Design review: a minibinder against TsaE

The binder covers an exposed, tyrosine-rich strand near the N-terminus of its target, the tRNA threonylcarbamoyladenosine biosynthesis protein TsaE from a gammaproteobacterium. Its footprint extends to a helix on one side of that strand and to a pair of C-terminal strands on the other. All structures here are generated by a model, and all effects on binding are computed from them rather than measured.

Target sequence: MTSSYLHTYYYLSDTFHYTKIFNKINFKRGSSVIIYLHGQVGAGKTTFVKTYLNYLEKNSEITSPTFSLINEYTMKDIKIFHYDLYRISSVKELYEIGIDYYFEQEGLHFIEWPDKFINELPAASFAIHFKLLDNSRLIKISQKK

Starting binder, 65 residues: EPKYVIVQVINEDGKPLTFQVPAVEADDELDRMKQILKEILKELKERGLEDFLKFIKLKILKYIN

Co-folded model of the target and the binder:
């Protein structure tokens, strides 16, 4: 069974152009929204999330979840969870960090490196593929219809 | 299943250019993204946006070859 997705490609010459697409993409399409972030190291996944958080509320203390695995934020009326699953090696380890507790919470869930655990993660509302092209990026945003 | 995908090109001055290109079939996402870049260049050429085409092509040529 295939889900229908709307695909939009963005060619961005610079990473701070991300703000130009945030108001075109309404991530809040319900009480809980799952956003997969795909791409190689350095492709702009973490920067995308950090830029979005700053777009919502400037001067927030925003850190990478690479070592903490999960960071959570409350930005005004929006709860946001930022996951980096790169260092998780097994499904057992995924559950040992308490992933279920976080996924049950309402909010936006940005998940970096979802591929190894696609069958254990909630279905995506959005999937974003990042490709770095010298100093520009091609980004594919797939939105579940 | 869609015949076309939406493309938005955001250049250095921040003005978006929005159009559609044919959807492409590919074995993996990297190859699909390469083919979409070729379609973007083709559409820019067909619209006569030669100066913009030159800048974009130079940035991505080694990726699509």
């Amino acid at each position: 069974m295939t889900s229908s997705y709307l695909h939009t490609y963005y060619y961005l010459s610079d990473t701070f152009h991300y703000t130009k697409i945030f108001n075109k993409i309404n991530f809040k399409r319900g009480s809980s929204v799952i956003i997969y972030l795909h791409g190689q190291v350095g492709a702009g996944k973490t920067t995308f999330v950090k830029t979005y958080l700053n777009y919502l509320e400037k001067n927030s203390e925003i850190t990478s979840p690479t070592f903490s695995l999960i960071n959570e934020y409350t930005m005004k009326d929006i709860k946001i969870f930022h996951y980096d699953l790169y260092r998780i090696s097994s499904v057992k380890e995924l559950y040992e960090i308490g992933i279920d507790y976080y996924f049950e919470q309402e909010g936006l869930h940005f998940i970096e490196w979802p591929d190894k655990f696609i069958n254990e993660l909630p279905a995506a509302s959005f999937a974003i593929h990042f490709k770095l092209l010298d100093n520009s990026r091609l980004i594919k945003i797939s939105q579940k219809k | 299943e869609p015949k076309y995908v939406i493309v938005q090109v955001i250049n250095e001055d921040g003005k978006p250019l929005t159009f559609q290109v044919p959807a492409v079939e590919a074995d993996d996402e990297l190859d699909r993204m390469k083919q979409i870049l070729k379609e973007i260049l083709k559409e820019l050429k067909e619209r006569g946006l030669e100066d913009f085409l030159k800048f974009i092509k130079l940035k991505i040529l080694k990726y699509i070859n």

In the starting model, the binder's first strand pairs with target Y9 and Y11 through backbone hydrogen bonds. Its first helix lies across target Y9, H129, K131, L138 and K140, and its second helix meets target Y11 and L133. Every mutation is in the binder, and each trial is made from and compared with the current lead, initially the starting design.

Trial 1. E to Q at position 29 and K to W at position 59 are expected to hurt binding badly. Binder E29 packs against target H129 and forms a salt bridge with K140, while binder K59 hydrogen-bonds to target N135. The variant cannot be placed with confidence. Glutamine gives up the charge pairing and tryptophan replaces a flexible polar group with a bulky ring, so either could be responsible.

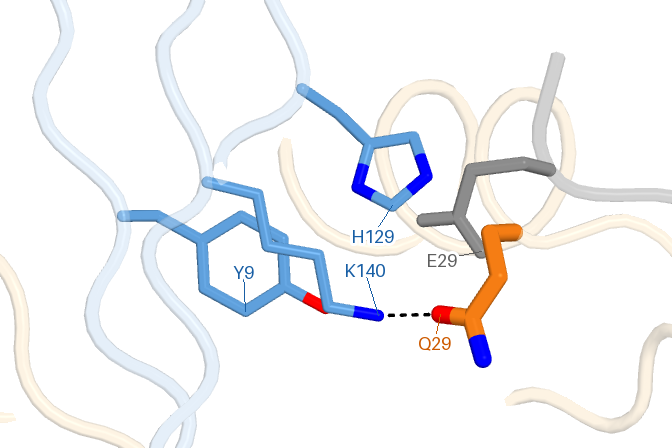
E to Q at position 29 beside target Y9, H129 and K140, with the old side chain gray, the new one orange and target residues blue. Dashes in these pictures mark polar contacts in a single prediction; the discussion ignores those that don't recur across predictions.

Trial 2. I to L at position 6, V to L at position 7, L to Q at position 30 and R to Q at position 32 leave predicted binding about the same. Binder L6 keeps the contacts with target T8 and Y9, and L7 turns a glancing contact with Y9 into packing. Binder Q30 hydrogen-bonds to target K131, where leucine packed, and Q32 replaces a like-charge encounter with target K140 with a hydrogen bond. These changes look favorable, but the contacts do not explain why they yield no net gain. The current lead stays.

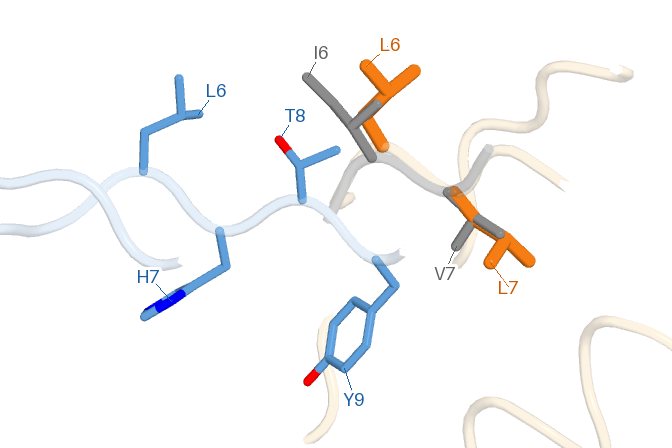
I to L at position 6 and V to L at position 7, with target L6, H7, T8 and Y9.

Trial 3. Q to L at position 8, with R to Y at position 32, is expected to hurt severely. Binder Q8 pairs its backbone with target Y9 and Y11 and rests its side chain on Y10 and K24, while binder R32 sits near target K140. No reliable binding mode emerges. Removing the clash of positive charges is evidently not enough here, and the damage cannot be assigned to either mutation.

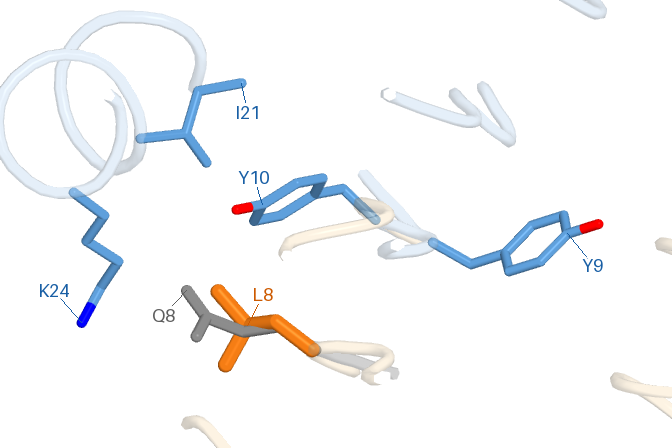
Q to L at position 8, overlaid on the earlier design's pose, with target Y9, Y10, I21 and K24.

Trial 4. V to R at position 5 and Y to I at position 63 are expected to hurt greatly. Binder V5 packs against target Y9, and binder Y63 against target K131 and L133. The model no longer settles on a convincing complex. A long cation may fit poorly in the valine's place, and isoleucine may lack the ring's reach.

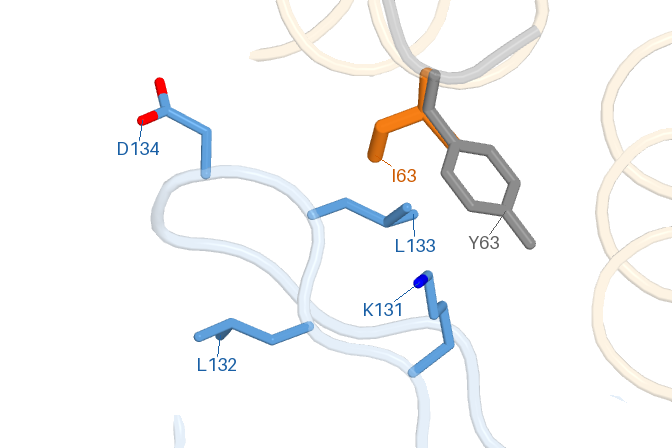
Y to I at position 63, superimposed on the earlier design's pose, with target K131, L132, L133 and D134.

Trial 5. With I to V at position 6 and L to Y at position 37, the expected harm to binding is large. Binder I6 touches target T8 and pairs with Y9, while binder L37 sits on target L133 and L138. The variant's placement is uncertain. Crowding of that leucine patch by a polar aromatic ring is plausible, though the shorter residue at position 6 may also contribute.

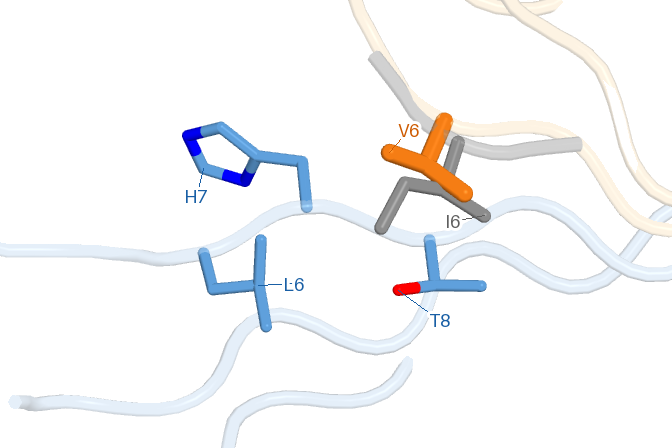
I to V at position 6, with target L6, H7 and T8.

Trial 6. I to P at position 6 and Q to G at position 8 are expected to help. Binder P6 still packs against target T8 and bonds to the backbone of Y9, presumably through its carbonyl, since proline has no amide hydrogen. Binder G8 loses the side-chain contacts with target Y10 and K24 but keeps the pairing with Y9 and Y11. The contacts do not account for the gain, although they suggest that the backbone matters more here than the glutamine side chain. Both mutations enter the current lead.

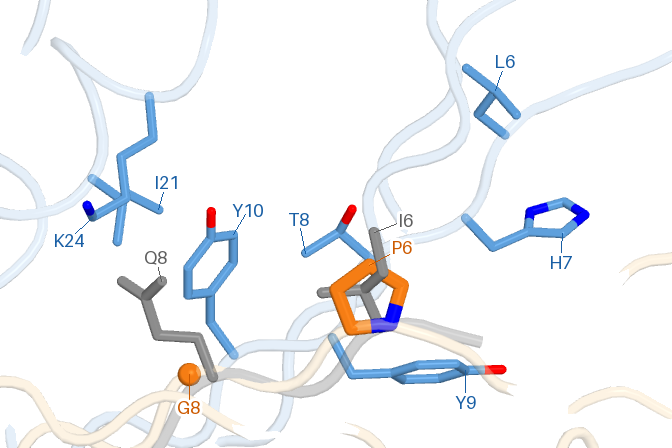
Q to G at position 8 and I to P at position 6, with target T8, Y9, Y10 and K24 among the residues drawn.

Trial 7. I to V at position 10, L to M at position 37, I to A at position 56 and I to F at position 60 together are expected to hurt badly. Binder I10 pairs with target Y11 and S13 and packs against L12, H17 and K20. Binder L37 covers target L133 and L138, and binder I56 and I60 both touch target Y11. No dependable pose remains. Reshaping so much hydrophobic packing at once may disturb the interface or the binder's own core.

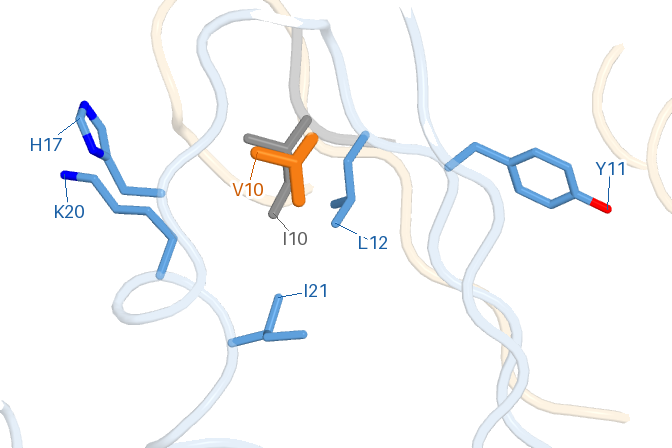
I to V at position 10, with target Y11, L12, H17, K20 and I21.

Trial 8. V to I at position 9, N to F at position 11 and E to Y at position 29 are expected to hurt by a wide margin. Binder V9 packs on target Y11, binder N11 makes backbone-mediated hydrogen bonds with target S13 and H17, and binder E29 pairs with target K140. The variant has no well-defined pose. Large aromatics at two polar sites are reasonable suspects, but neither is tested alone.

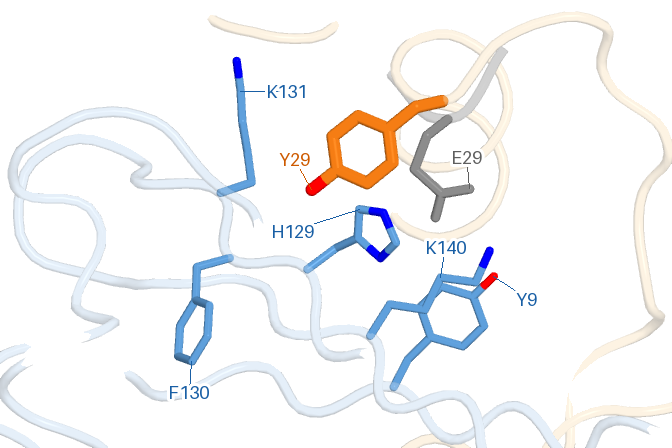
E to Y at position 29, with target Y9, H129, F130, K131 and K140.

Trial 9. N to D at position 11, E to K at position 12, L to Y at position 37 and I to V at position 56 are expected to hurt sharply. Binder N11 and E12 hydrogen-bond to target S13, while binder L37 and I56 pack on the target's leucine patch and Y11, respectively. The model cannot dock the variant convincingly. Tyrosine at position 37 is shared with trial 5, which strengthens the suspicion against it, though the charge changes offer another explanation.

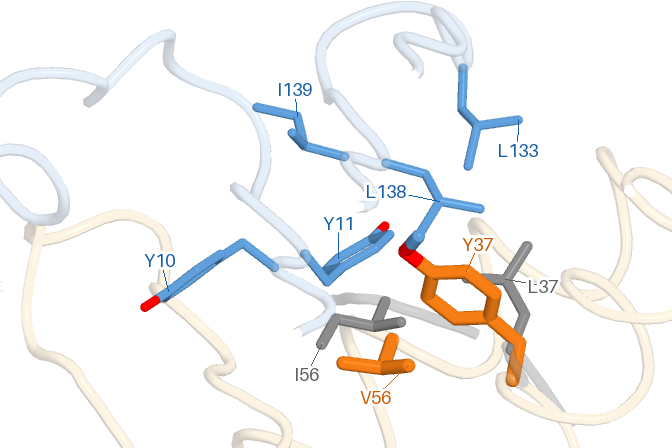
L to Y at position 37 and I to V at position 56, with target Y10, Y11, L133, L138 and I139.

Trial 10. G to V at position 8 and I to V at position 36 are expected to help binding. Binder V8 keeps the backbone pairing and restores contact with target Y10. Binder V36 packs on target Y9 as isoleucine did, and binder L37 now reaches target Y11 too. Valine favors strand geometry far more than glycine does, so it may steady the pairing while adding packing, though its share of the gain is unknown. This variant becomes the current lead.

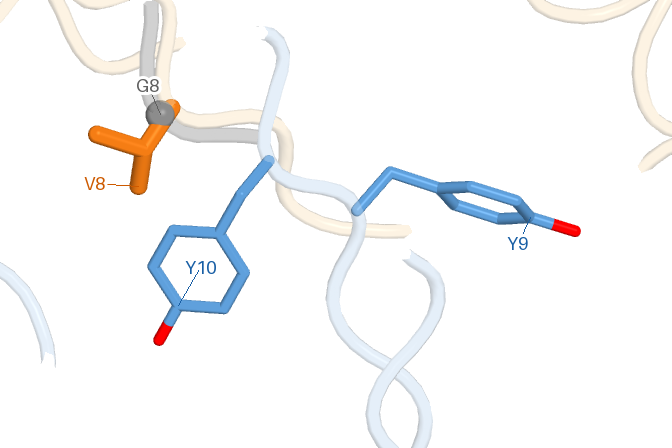
G to V at position 8, with target Y9 and Y10.

Trial 11. I to L at position 10 and L to F at position 37 are expected to hurt considerably. Binder I10 sits against target L12, H17 and K20, and binder L37 against target Y11, L133 and L138. The variant lacks a trustworthy pose. Both sites stay hydrophobic, so shape is the likelier problem: leucine lacks isoleucine's beta branch, and phenylalanine needs more room than leucine.

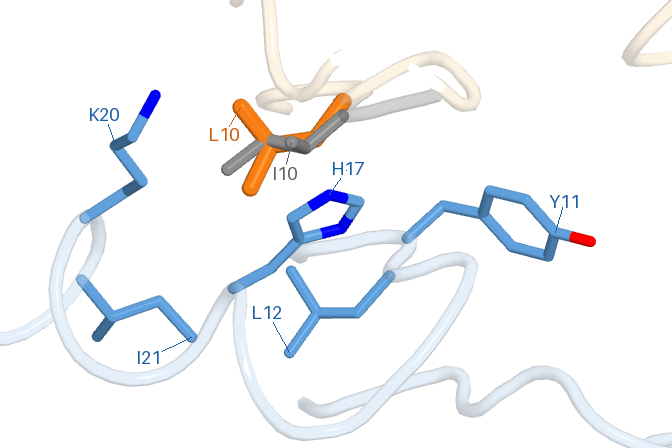
I to L at position 10, with target Y11, L12, H17, K20 and I21.

Trial 12. I to V at position 10, P to T at position 16, R to E at position 32 and I to L at position 56 are expected to help. Binder E32 replaces the like-charge approach to target K140 with a salt bridge, and also packs on and hydrogen-bonds to target Y9. Binder E29 loses its own bridge to K140. Binder V10 retains the isoleucine's contacts and gains hydrogen bonding to target S13, T16 just brushes target K20, and L56 stays on target Y11. The charge reversal is the most appealing explanation, although it is not isolated. Valine at position 10 is evidently tolerated, which shifts suspicion in trial 7 toward its companions. All four mutations carry forward.

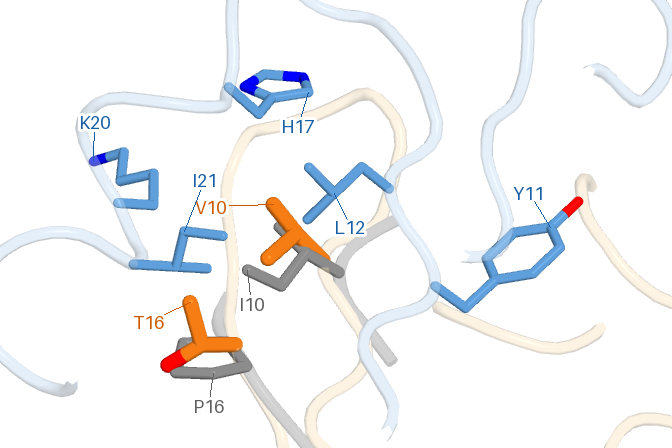
I to V at position 10 and P to T at position 16, with target Y11, L12, H17, K20 and I21.

Trial 13. E to Q at position 12 and Y to D at position 63 are expected to hurt. Binder Q12 keeps a backbone hydrogen bond with target S13 and adds H17, but stops packing on S13. Binder Y63 packs on target L133 and hydrogen-bonds to both the backbone and side chain of D134. Aspartate loses all of this and sets a negative charge beside D134, which probably outweighs the return of binder E29's salt bridge.

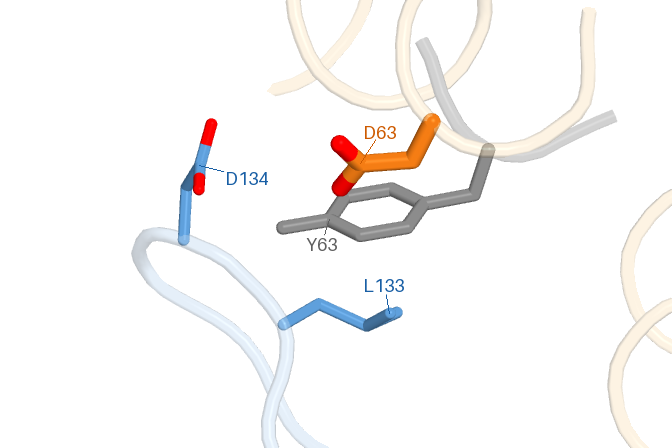
Y to D at position 63, with target L133 and D134.

Trial 14. For E to N at position 12 and T to Y at position 18, the expectation is that they hurt binding. Binder N12 keeps the backbone bond with target S13 but loses the packing. Binder T18 grazes target K24, whereas Y18 finds no lasting partner. Binder Y63 also drops a hydrogen bond to target D134. These modest losses give no clear single cause.

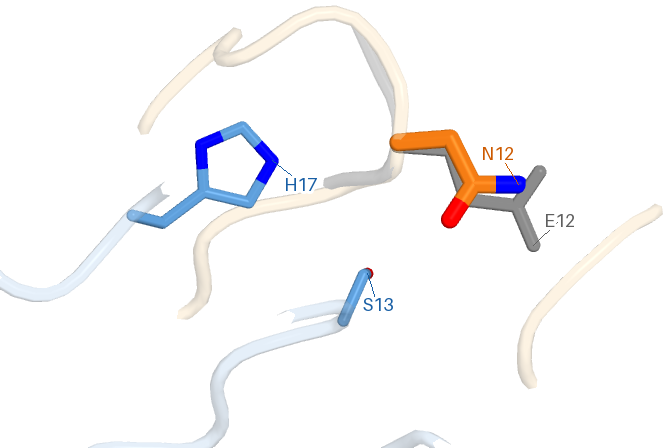
E to N at position 12, with target S13 and H17.

Trial 15. P to G at position 6, V to R at position 7, V to A at position 10 and I to L at position 60 are expected to hurt heavily. Binder P6 and V7 contact target T8 and Y9, V10 packs against target L12, H17 and K20, and I60 lightly touches target Y11. The variant cannot be positioned reliably. Removing side-chain bulk and beta branching along the pairing strand may loosen it.

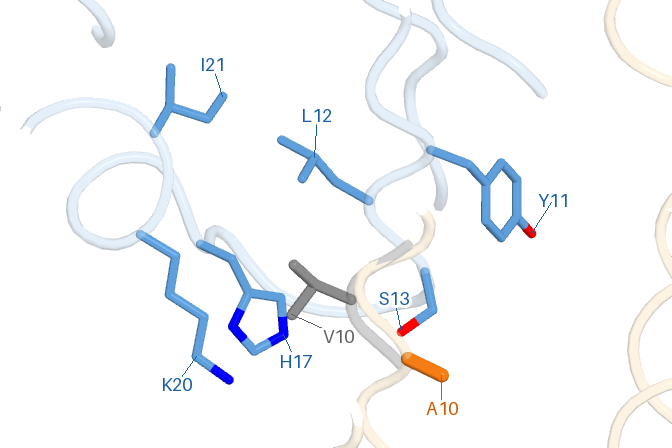
V to A at position 10, with target Y11, L12, S13, H17, K20 and I21.

Trial 16. E to S at position 12, F to W at position 55 and K to R at position 59 are expected to help. Binder F55 makes no sustained target contact, but W55 packs against target Y11 and S13, so the larger ring plausibly supplies the gain. Binder R59, like the lysine, only skims target Y11 and S136. Binder S12 keeps the backbone bond with target S13 without packing on it, suggesting that this lost packing does not by itself explain trials 13 and 14. The variant takes over as the current lead.

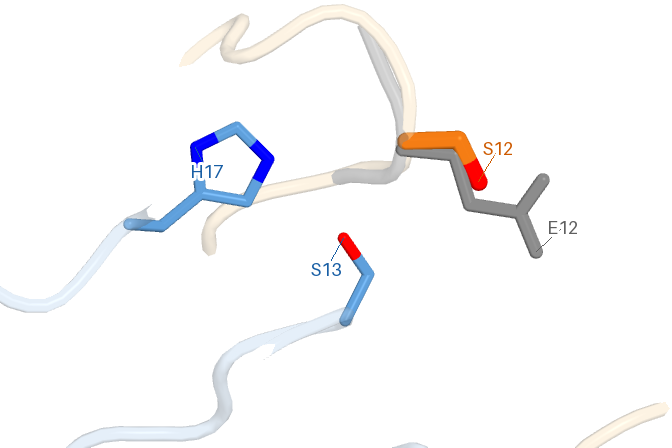
E to S at position 12, with target S13 and H17.

The best design overall is that of trial 16, which also inherits changes from trials 6, 10 and 12. Its interface is modelled with confidence, and its predicted binding is far better than that of the start.

Final binder: EPKYVPVVVVNSDGKTLTFQVPAVEADDELDEMKQVLKEILKELKERGLEDFLKWLKLRILKYIN

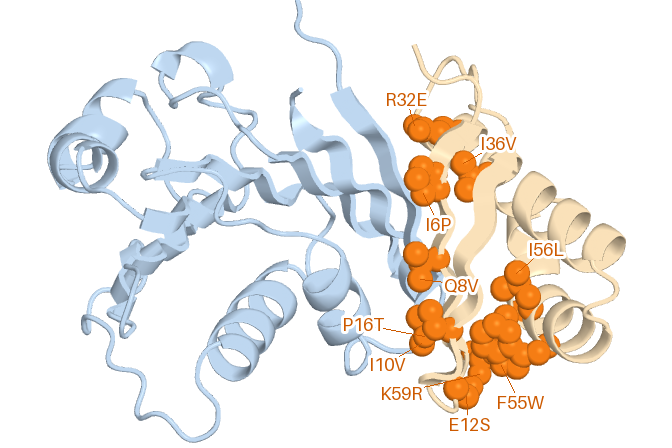
The whole final complex, with the target pale blue, the binder pale orange and side chains that differ from the start shown as orange spheres.

Against this target, the predictions favor a binder strand whose backbone at positions 6, 8 and 10 pairs with target Y9, Y11 and S13. Proline is accepted at position 6, and valine suits position 8, over target Y10 and K24. Position 10 takes valine or isoleucine against target L12, H17 and K20, and polar residues at positions 11 and 12 continue the hydrogen bonding at target S13.

On the helices, the predictions favor glutamate at position 32, between target Y9 and K140, and aliphatic residues at positions 33, 36 and 37 over target Y9, L133 and L138. Target Y11 is well covered by tryptophan at position 55 with aliphatic residues at 56 and 60, and tyrosine at position 63 serves both target L133 and D134.

They argue against an acid next to target D134, aromatics at position 37, leucine or alanine at position 10, and giving up the glutamate at position 29. Each of those changes comes with other mutations, so these are cautions rather than isolated effects.